# Interface edits in a minibinder against a bacterial DUF3303 protein

A methionine on a helix, flanked by leucines and glutamates and close to a loop phenylalanine, marks the binding site on the target, a bacterial DUF3303 domain-containing protein. An 87-residue minibinder covers this site, mainly with its second and third helices. None of these binders has been made or assayed; all structures and outcomes are computed.

Target sequence: MARYLLLWEMDRTKIPVNPEERGVGTGMLLELVKQDLKEGKIKDWGVFAGEHAGYSVLEGNEMDILNLIQRYTPFVYFETHPIASVAHVDEMIKALTK

Starting binder: SRLRRLRDEFRRALLRLRARQRRAASSGSSSGGAGAGLTEFAIEFIDVNPDPVAARLAAYLEQFIKHFEKAGEEELVRQLRRILRRV

This is the structural model for those sequences.
Amino acid sequence: MARYLLLWEMDRTKIPVNPEERGVGTGMLLELVKQDLKEGKIKDWGVFAGEHAGYSVLEGNEMDILNLIQRYTPFVYFETHPIASVAHVDEMIKALTK
Amino acid sequence: SRLRRLRDEFRRALLRLRARQRRAASSGSSSGGAGAGLTEFAIEFIDVNPDPVAARLAAYLEQFIKHFEKAGEEELVRQLRRILRRV
């Protein structure tokens, strides 16, 4: 099972201008995040303090990423970065130094 | 399913609210635009997240009740409370 770093950013055109309305709307998205954490669909989540952007960690495959993204579209954009483990780097080093 | 019917009731209430907000905005009333951003957000959110989980639907209803109670939307709040009791 692979690990991915997902960098998310809210679509500014979907964020209500009024602060209270924005709080309610953001809260709806946060409930999705809480459910995804509870169900193990994501392993970690955070917002970069002071931004409308952050990260999540997903363990799975590309289909798991596609399914996750659809629940947040069109409110949130994602960049996906596959993560190599220490073990993967060890194997690379072994191949380089044999 | 029961949760799907309750979500549909919530969505219909939001659609009626949107229609009122749009009519008020076209007449030039600044008060008619209050909450419009949230209303549009919520309708779109429900449309892309059609399969409700009871805890999430309840949380959404509670948040909307709190917000629209402050805004004086008494009829909407009564409708949402009726839905929430059945979640």
């Amino acid at each position: 099972m692979a690990r991915y770093l997902l960098l998310w950013e809210m679509d500014r055109t979907k964020i209500p201008v009024n602060p209270e309305e924005r709080g309610v709307g953001t809260g709806m998205l946060l409930e999705l995040v809480k459910q995804d954490l509870k169900e193990g669909k994501i392993k970690d989540w955070g917002v970069f303090a002071g931004e409308h952007a952050g990260y999540s960690v997903l363990e799975g495959n590309e289909m798991d990423i596609l399914n996750l993204i659809q629940r947040y579209t069109p409110f949130v954009y994602f960049e996906t970065h596959p993560i190599a483990s220490v073990a993967h780097v060890d194997e690379m080093i072994k191949a380089l130094t044999k | 399913s029961r949760l799907r019917r309750l979500r549909d009731e919530f969505r219909r209430a939001l659609l009626r609210l949107r229609a009122r907000q749009r009519r008020a905005a076209s007449s030039g009333s600044s008060s008619g635009g209050a909450g419009a951003g949230l209303t549009e957000f919520a309708i779109e959110f429900i449309d892309v997240n059609p399969d409700p989980v009871a805890a999430r639907l309840a949380a959404y209803l509670e948040q909307f009740i709190k917000h629209f109670e402050k805004a004086g939307e008494e009829e909407l709040v009564r409708q949402l409370r009726r839905i929430l009791r059945r979640v």

Each mutant is built on the running best and compared with it. Edited residues belong to the binder, and the partners they touch, including that methionine, M28, belong to the target.

## 1. V48Q/R56S

V48 in helix 2 grazes Q70, T73, P74 and F75, while R56 in helix 3 lies against E31, L32 and Q35. The mutant is predicted to enhance affinity and becomes the running best. Q48 hydrogen-bonds to the Q70 and T73 backbones, S56 makes little contact, and binder Q63 gains a bond to the M28 backbone. The new bonds may explain the gain, though neither edit is isolated.

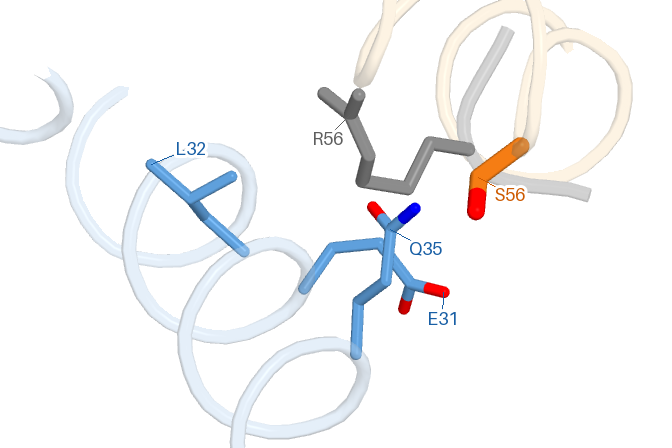
R56S near target E31, L32 and Q35, with the old side chain gray, the new one orange and target residues blue. Throughout, dashed lines are the polar contacts of just the one model drawn; the text counts only contacts that most of the models share.

## 2. S26A/Y60V

S26 in helix 1 has no lasting contact; Y60 in helix 3 touches M28 and E31 and hydrogen-bonds to the M28 backbone. The computed outcome is a greatly destabilized complex. No reliable binding mode emerges, more likely through loss of the tyrosine than of the serine.

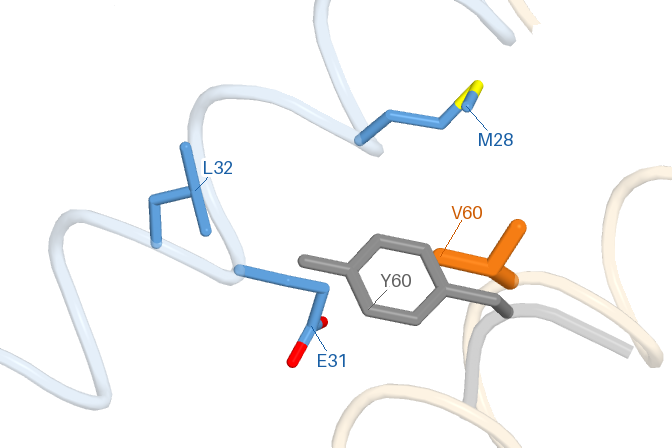
Y60V beside target M28, E31 and L32.

## 3. N49M

Loop residue N49 rests on R71 and hydrogen-bonds to its backbone. With N49M, the binder is modelled as far looser than the running best. It cannot be placed with confidence, perhaps because methionine lacks the side-chain hydrogen-bond donor.

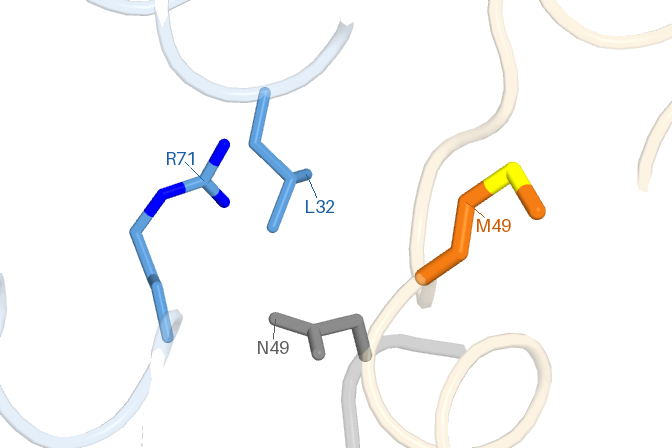
N49M beside target L32 and R71.

## 4. F41Y

F41 in helix 2 nestles among I15, P16, G25, M28, L29 and F75. The mutant's affinity is estimated to be far below that of the running best. Its placement is uncertain, suggesting that this nonpolar pocket cannot accommodate an added hydroxyl.

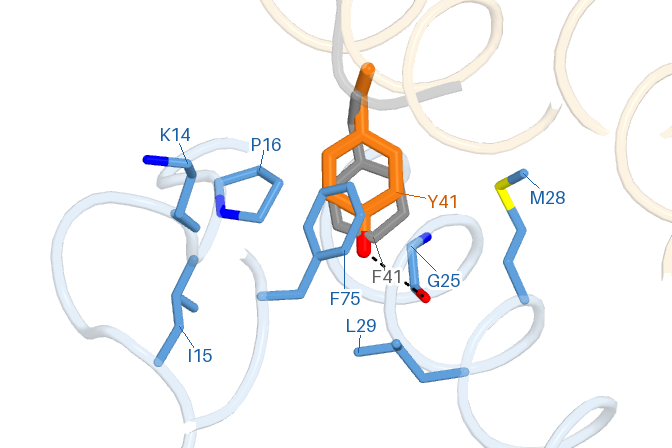
F41Y among target I15, P16, G25, M28, L29 and F75.

## 5. Q63M

Q63 in helix 3 touches G27 and hydrogen-bonds to the M28 backbone. Q63M is predicted to be affinity-enhancing and is carried forward. Methionine spans G27, M28 and E31, and binder S56 gains a hydrogen bond to E31. Covering the surface left open by glycine apparently outweighs the lost bond.

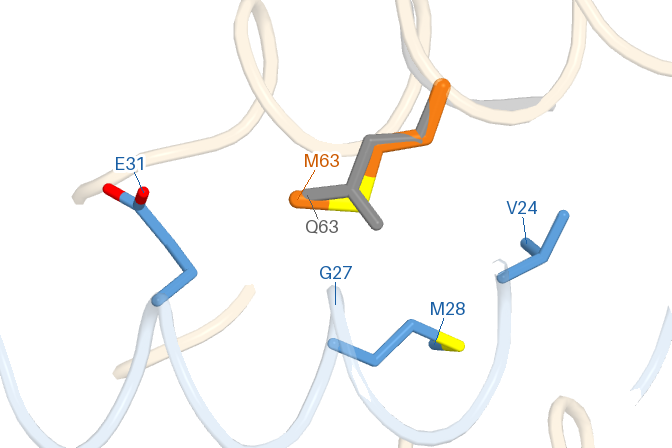
Q63M against target V24, G27, M28 and E31.

## 6. A55K

A55 in helix 3 only brushes Q35. In the model, A55K stabilizes the complex, and it is kept. Lysine reaches E39 to form a salt bridge, which probably more than offsets the like charge of nearby target K41.

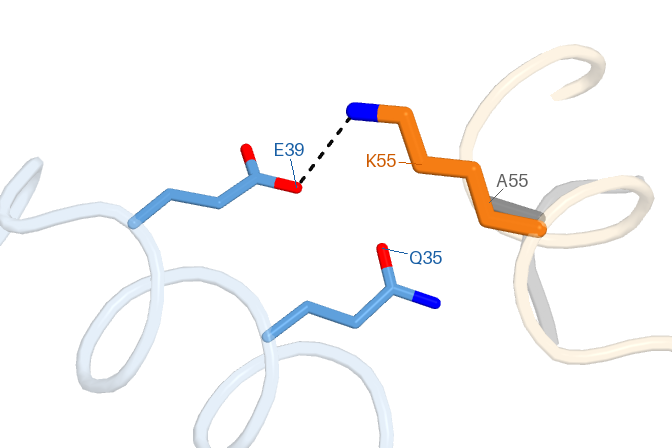
A55K beside target Q35 and E39.

## 7. E44W

E44 in helix 2 lies against loop residues P74 and F75. The resulting binder is expected to be much looser than the running best. No dependable arrangement is found; the indole may be too bulky beside this loop.

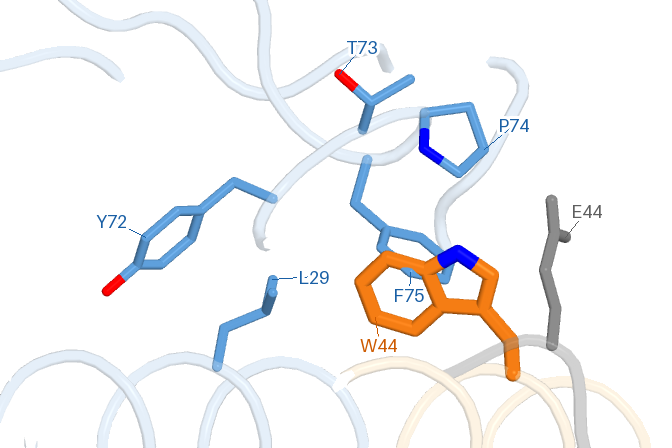
E44W overlaid on the earlier pose, near target L29, Y72, T73, P74 and F75.

## 8. F41G/K55H

F41 fills the pocket of P16, G25, M28, L29 and F75, and K55 pairs with E39. Estimated affinity falls far below that of the running best. The binder has no well-defined position. An emptied pocket and a lost positive charge could both contribute.

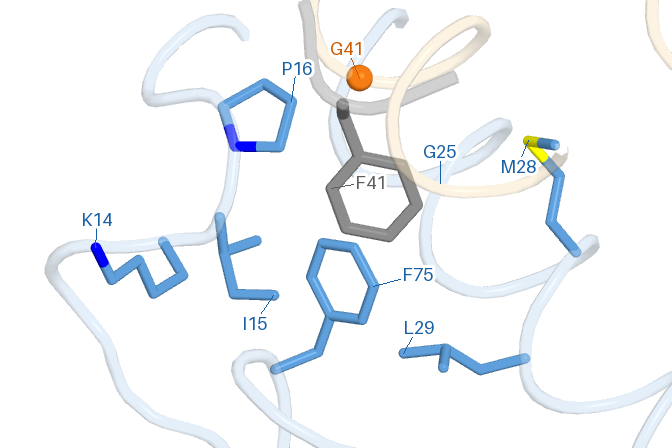
F41G overlaid on the earlier pose, among target P16, G25, M28, L29 and F75.

## 9. P52A/A59V/H67F

Along helix 3, P52 touches L32 and bonds through its backbone to Q35, A59 touches E31, and H67 touches V24. The mutant is predicted to raise affinity and becomes the running best. A52 keeps the Q35 bond, V59 stays on E31, and F67 covers E20, E21 and V24. Binder G37 and L38 gain backbone hydrogen bonds to E21, while binder A42 leaves M28. The broader ring contact plausibly helps, but the credit belongs to the set.

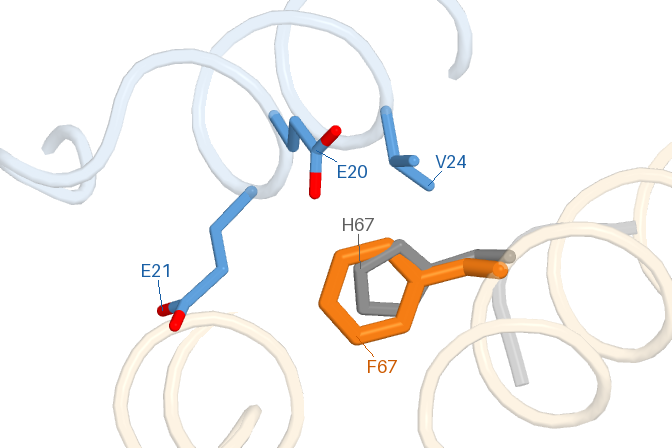
H67F against target E20, E21 and V24.

## 10. L38F/F45I/M63Y

In helix 2, L38 touches E21 and V24, and F45 touches M28, L29, L32 and F75; M63 covers G27 and M28. The modelled outcome is strong destabilization. F38 loses the backbone bond to E21, I45 loses L29 and L32, and Y63 retains only G27. Binder Q48 also loses its Q70 bond. A poorer nonpolar fit is likely, with no single edit identifiable as the cause.

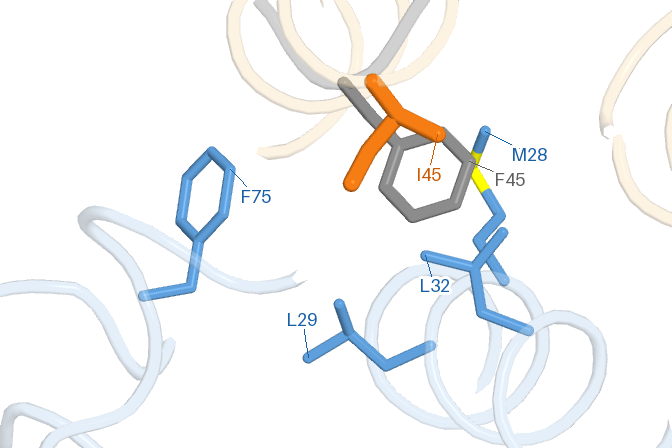
F45I among target M28, L29, L32 and F75.

## 11. S56K

S56 now hydrogen-bonds to E31 and Q35. S56K gives a binder predicted to be looser than the running best. Lysine rests on Q35 without either bond and approaches target K38, and binder A52 loses its Q35 bond. A long cation seems ill-suited here, consistent with the earlier replacement of arginine.

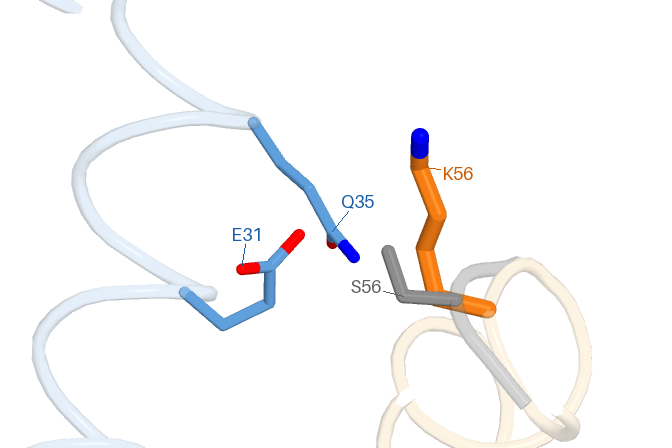
S56K beside target E31 and Q35.

## 12. M63L

M63 lies across G27 and M28. The mutant's affinity is estimated to be lower than that of the running best. Leucine touches the same two residues, so the contacts do not explain the difference.

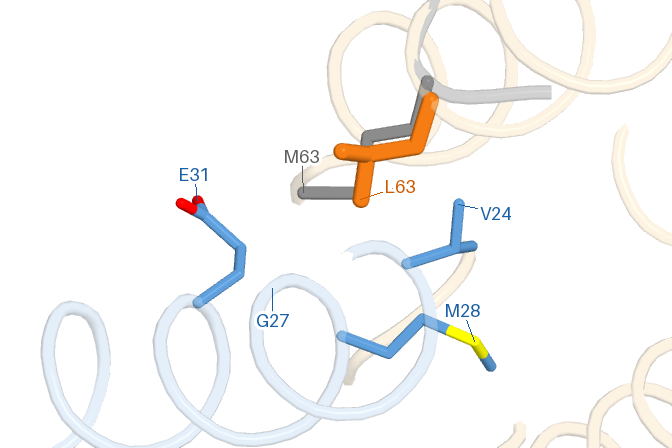
M63L against target V24, G27, M28 and E31.

## 13. F41N

F41 sits between the target's M28 helix and loop residues P16 and F75. F41N is predicted to lower affinity sharply. Asparagine finds no stable partner, the binder shifts, and its G37 and L38 lose their bonds to E21. A small amide presumably cannot anchor helix 2 in a nonpolar pocket.

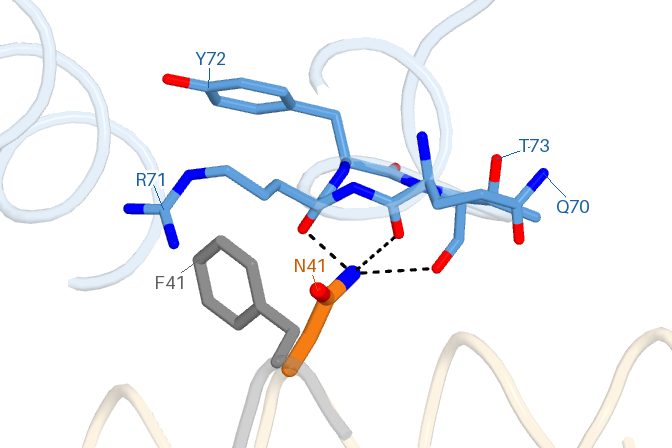
F41N with the old binder overlaid on the new pose, near target Q70, R71, Y72 and T73.

## 14. N49W/Y60I

N49 and Y60 hydrogen-bond to the backbones of R71 and M28, respectively. Together the edits are computed to destabilize the complex severely. W49 keeps the R71 bond and adds L32, Y72 and F75, but I60 scarcely reaches M28, and binder G37 and L38 lose their E21 bonds. Losing the tyrosine may dominate, although neither mutant at position 60 isolates it.

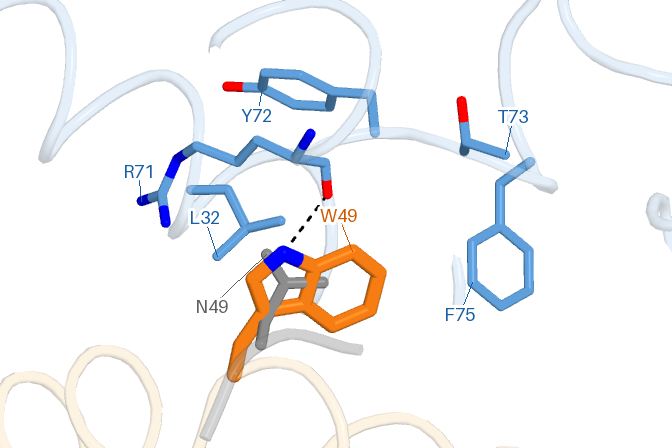
N49W among target L32, R71, Y72, T73 and F75.

## 15. G35R/A52N

The backbones of loop residue G35 and of A52 hydrogen-bond to E21 and Q35, respectively. This binder is modelled as looser than the running best. N52 adds contact with L32 and another Q35 bond, but R35 has no steady partner, and binder G37 and Q48 lose their bonds to E21 and Q70. The loop may need glycine's flexibility, though the edits' effects are not separated.

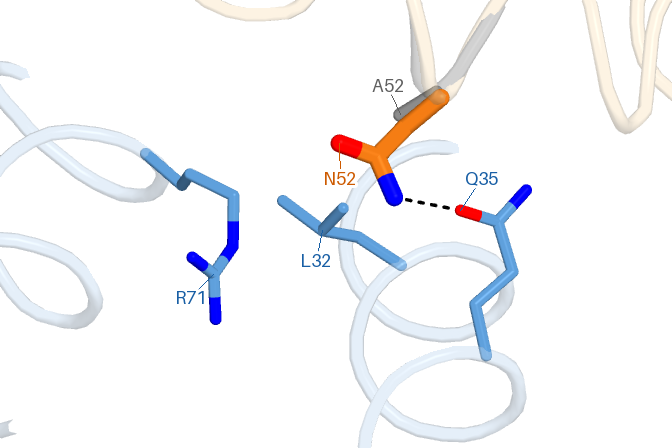
A52N beside target L32, Q35 and R71.

## 16. F41G

The F41 ring contacts P16, G25, M28, L29 and F75. With F41G alone, estimated affinity is far lower than that of the running best. No credible complex forms in the model, so removing the ring appears sufficient to explain mutant 8.

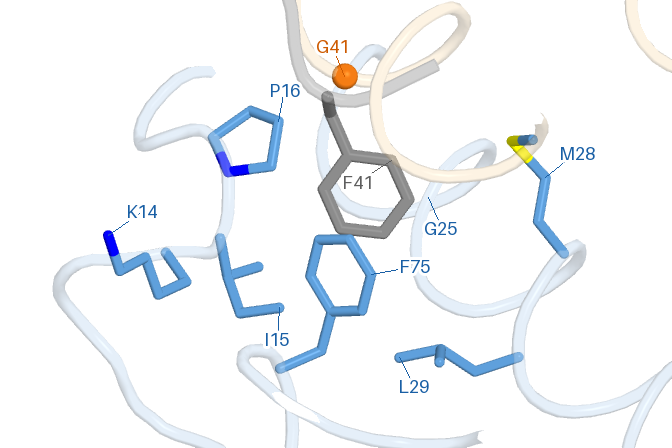
F41G superimposed on the earlier pose, with target P16, G25, M28, L29 and F75.

## 17. E44W/F45M/A52Y

E44 touches P74 and F75, F45 covers the patch around L29, and the A52 backbone bonds to Q35. The combination is predicted to be strongly affinity-lowering. Its binding geometry is unresolved. E44W had that effect alone, so little can be inferred about the other two edits.

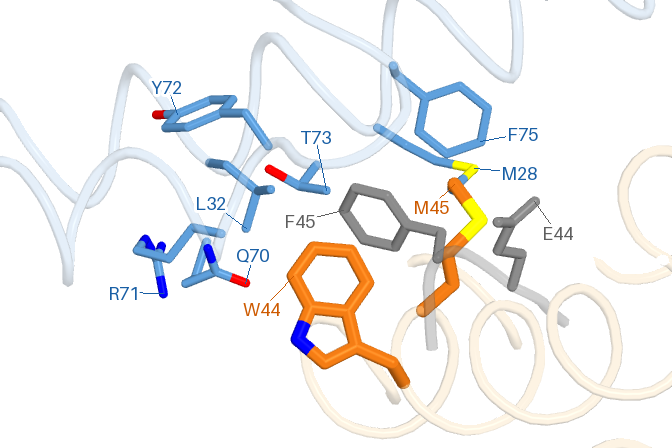
F45M and E44W near target M28, L32, R71, Y72 and F75.

## 18. G37L/K55H/F67H

G37 in helix 2 bonds through its backbone to E21, K55 pairs with E39, and F67 covers E20, E21 and V24. The predicted outcome is a much less stable complex. L37 touches P16 instead of E21, H55 lacks the salt bridge, and H67 keeps only V24. These losses probably add up.

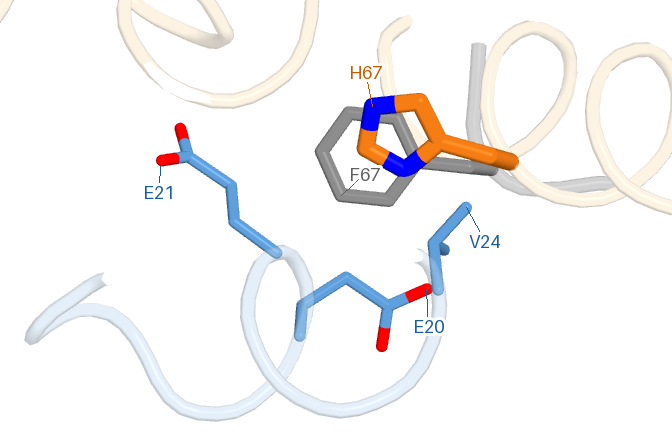
F67H against target E20, E21 and V24.

## 19. G37R/K55E

G37 hydrogen-bonds to E21, while K55 touches Q35 and pairs with E39. The resulting binder is expected to be far looser than the running best. R37 trades E21 for the T13 backbone, and E55 brings a negative charge near E39. Repulsion and the lost E21 bond are both plausible causes.

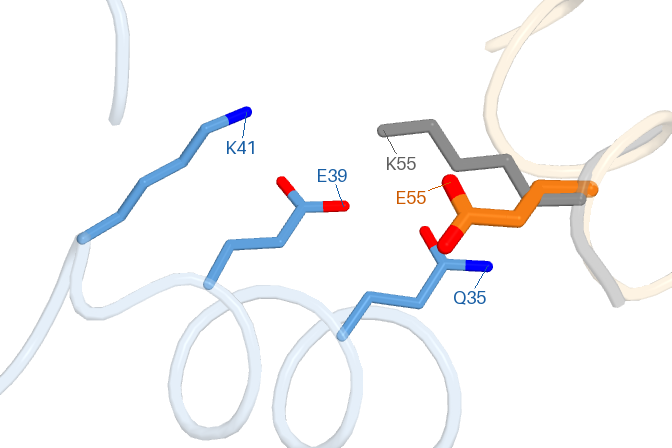
K55E beside target Q35, E39 and K41.

## The overall best design

Mutant 9, carrying V48Q/P52A/A55K/R56S/A59V/Q63M/H67F, is the overall best. It is predicted to bind far better than the starting design, with a confidently modelled interface.

Final binder: SRLRRLRDEFRRALLRLRARQRRAASSGSSSGGAGAGLTEFAIEFIDQNPDAVAKSLAVYLEMFIKFFEKAGEEELVRQLRRILRRV

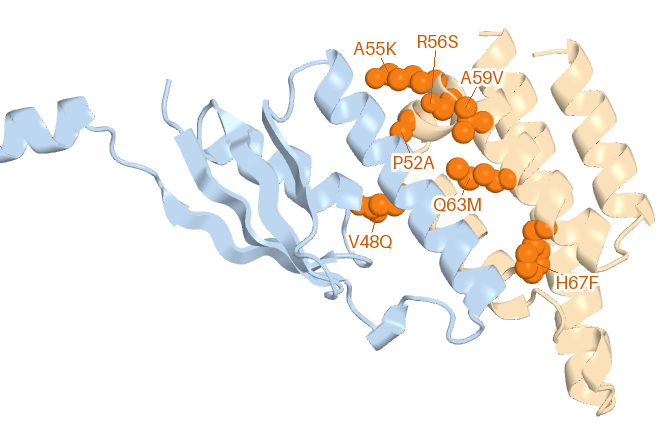
The final complex, with the target pale blue, the binder pale orange and side chains that differ from the start as orange spheres.

## What this target wants from a binder

The predictions favor a nonpolar core over target M28, L29 and F75. Phenylalanine at binder position 41 is the clearest requirement, since tyrosine, asparagine and glycine each incur a large predicted loss. At 63, methionine is preferred to glutamine or leucine. Binder F45, Y60 and F67 extend the aromatic surface, though their support comes only from combined edits.

Around this core, the favored design has binder G35 and G37 presenting their backbones to E21, the Q48 and N49 amides meeting the Q70 and R71 backbones, a small polar S56 at E31 and Q35, and a positive K55 opposite E39. The predictions argue against tryptophan at binder position 44, methionine at 49 and lysine at 56 and, less directly, against replacing either glycine with a bulky residue or placing an acid at 55.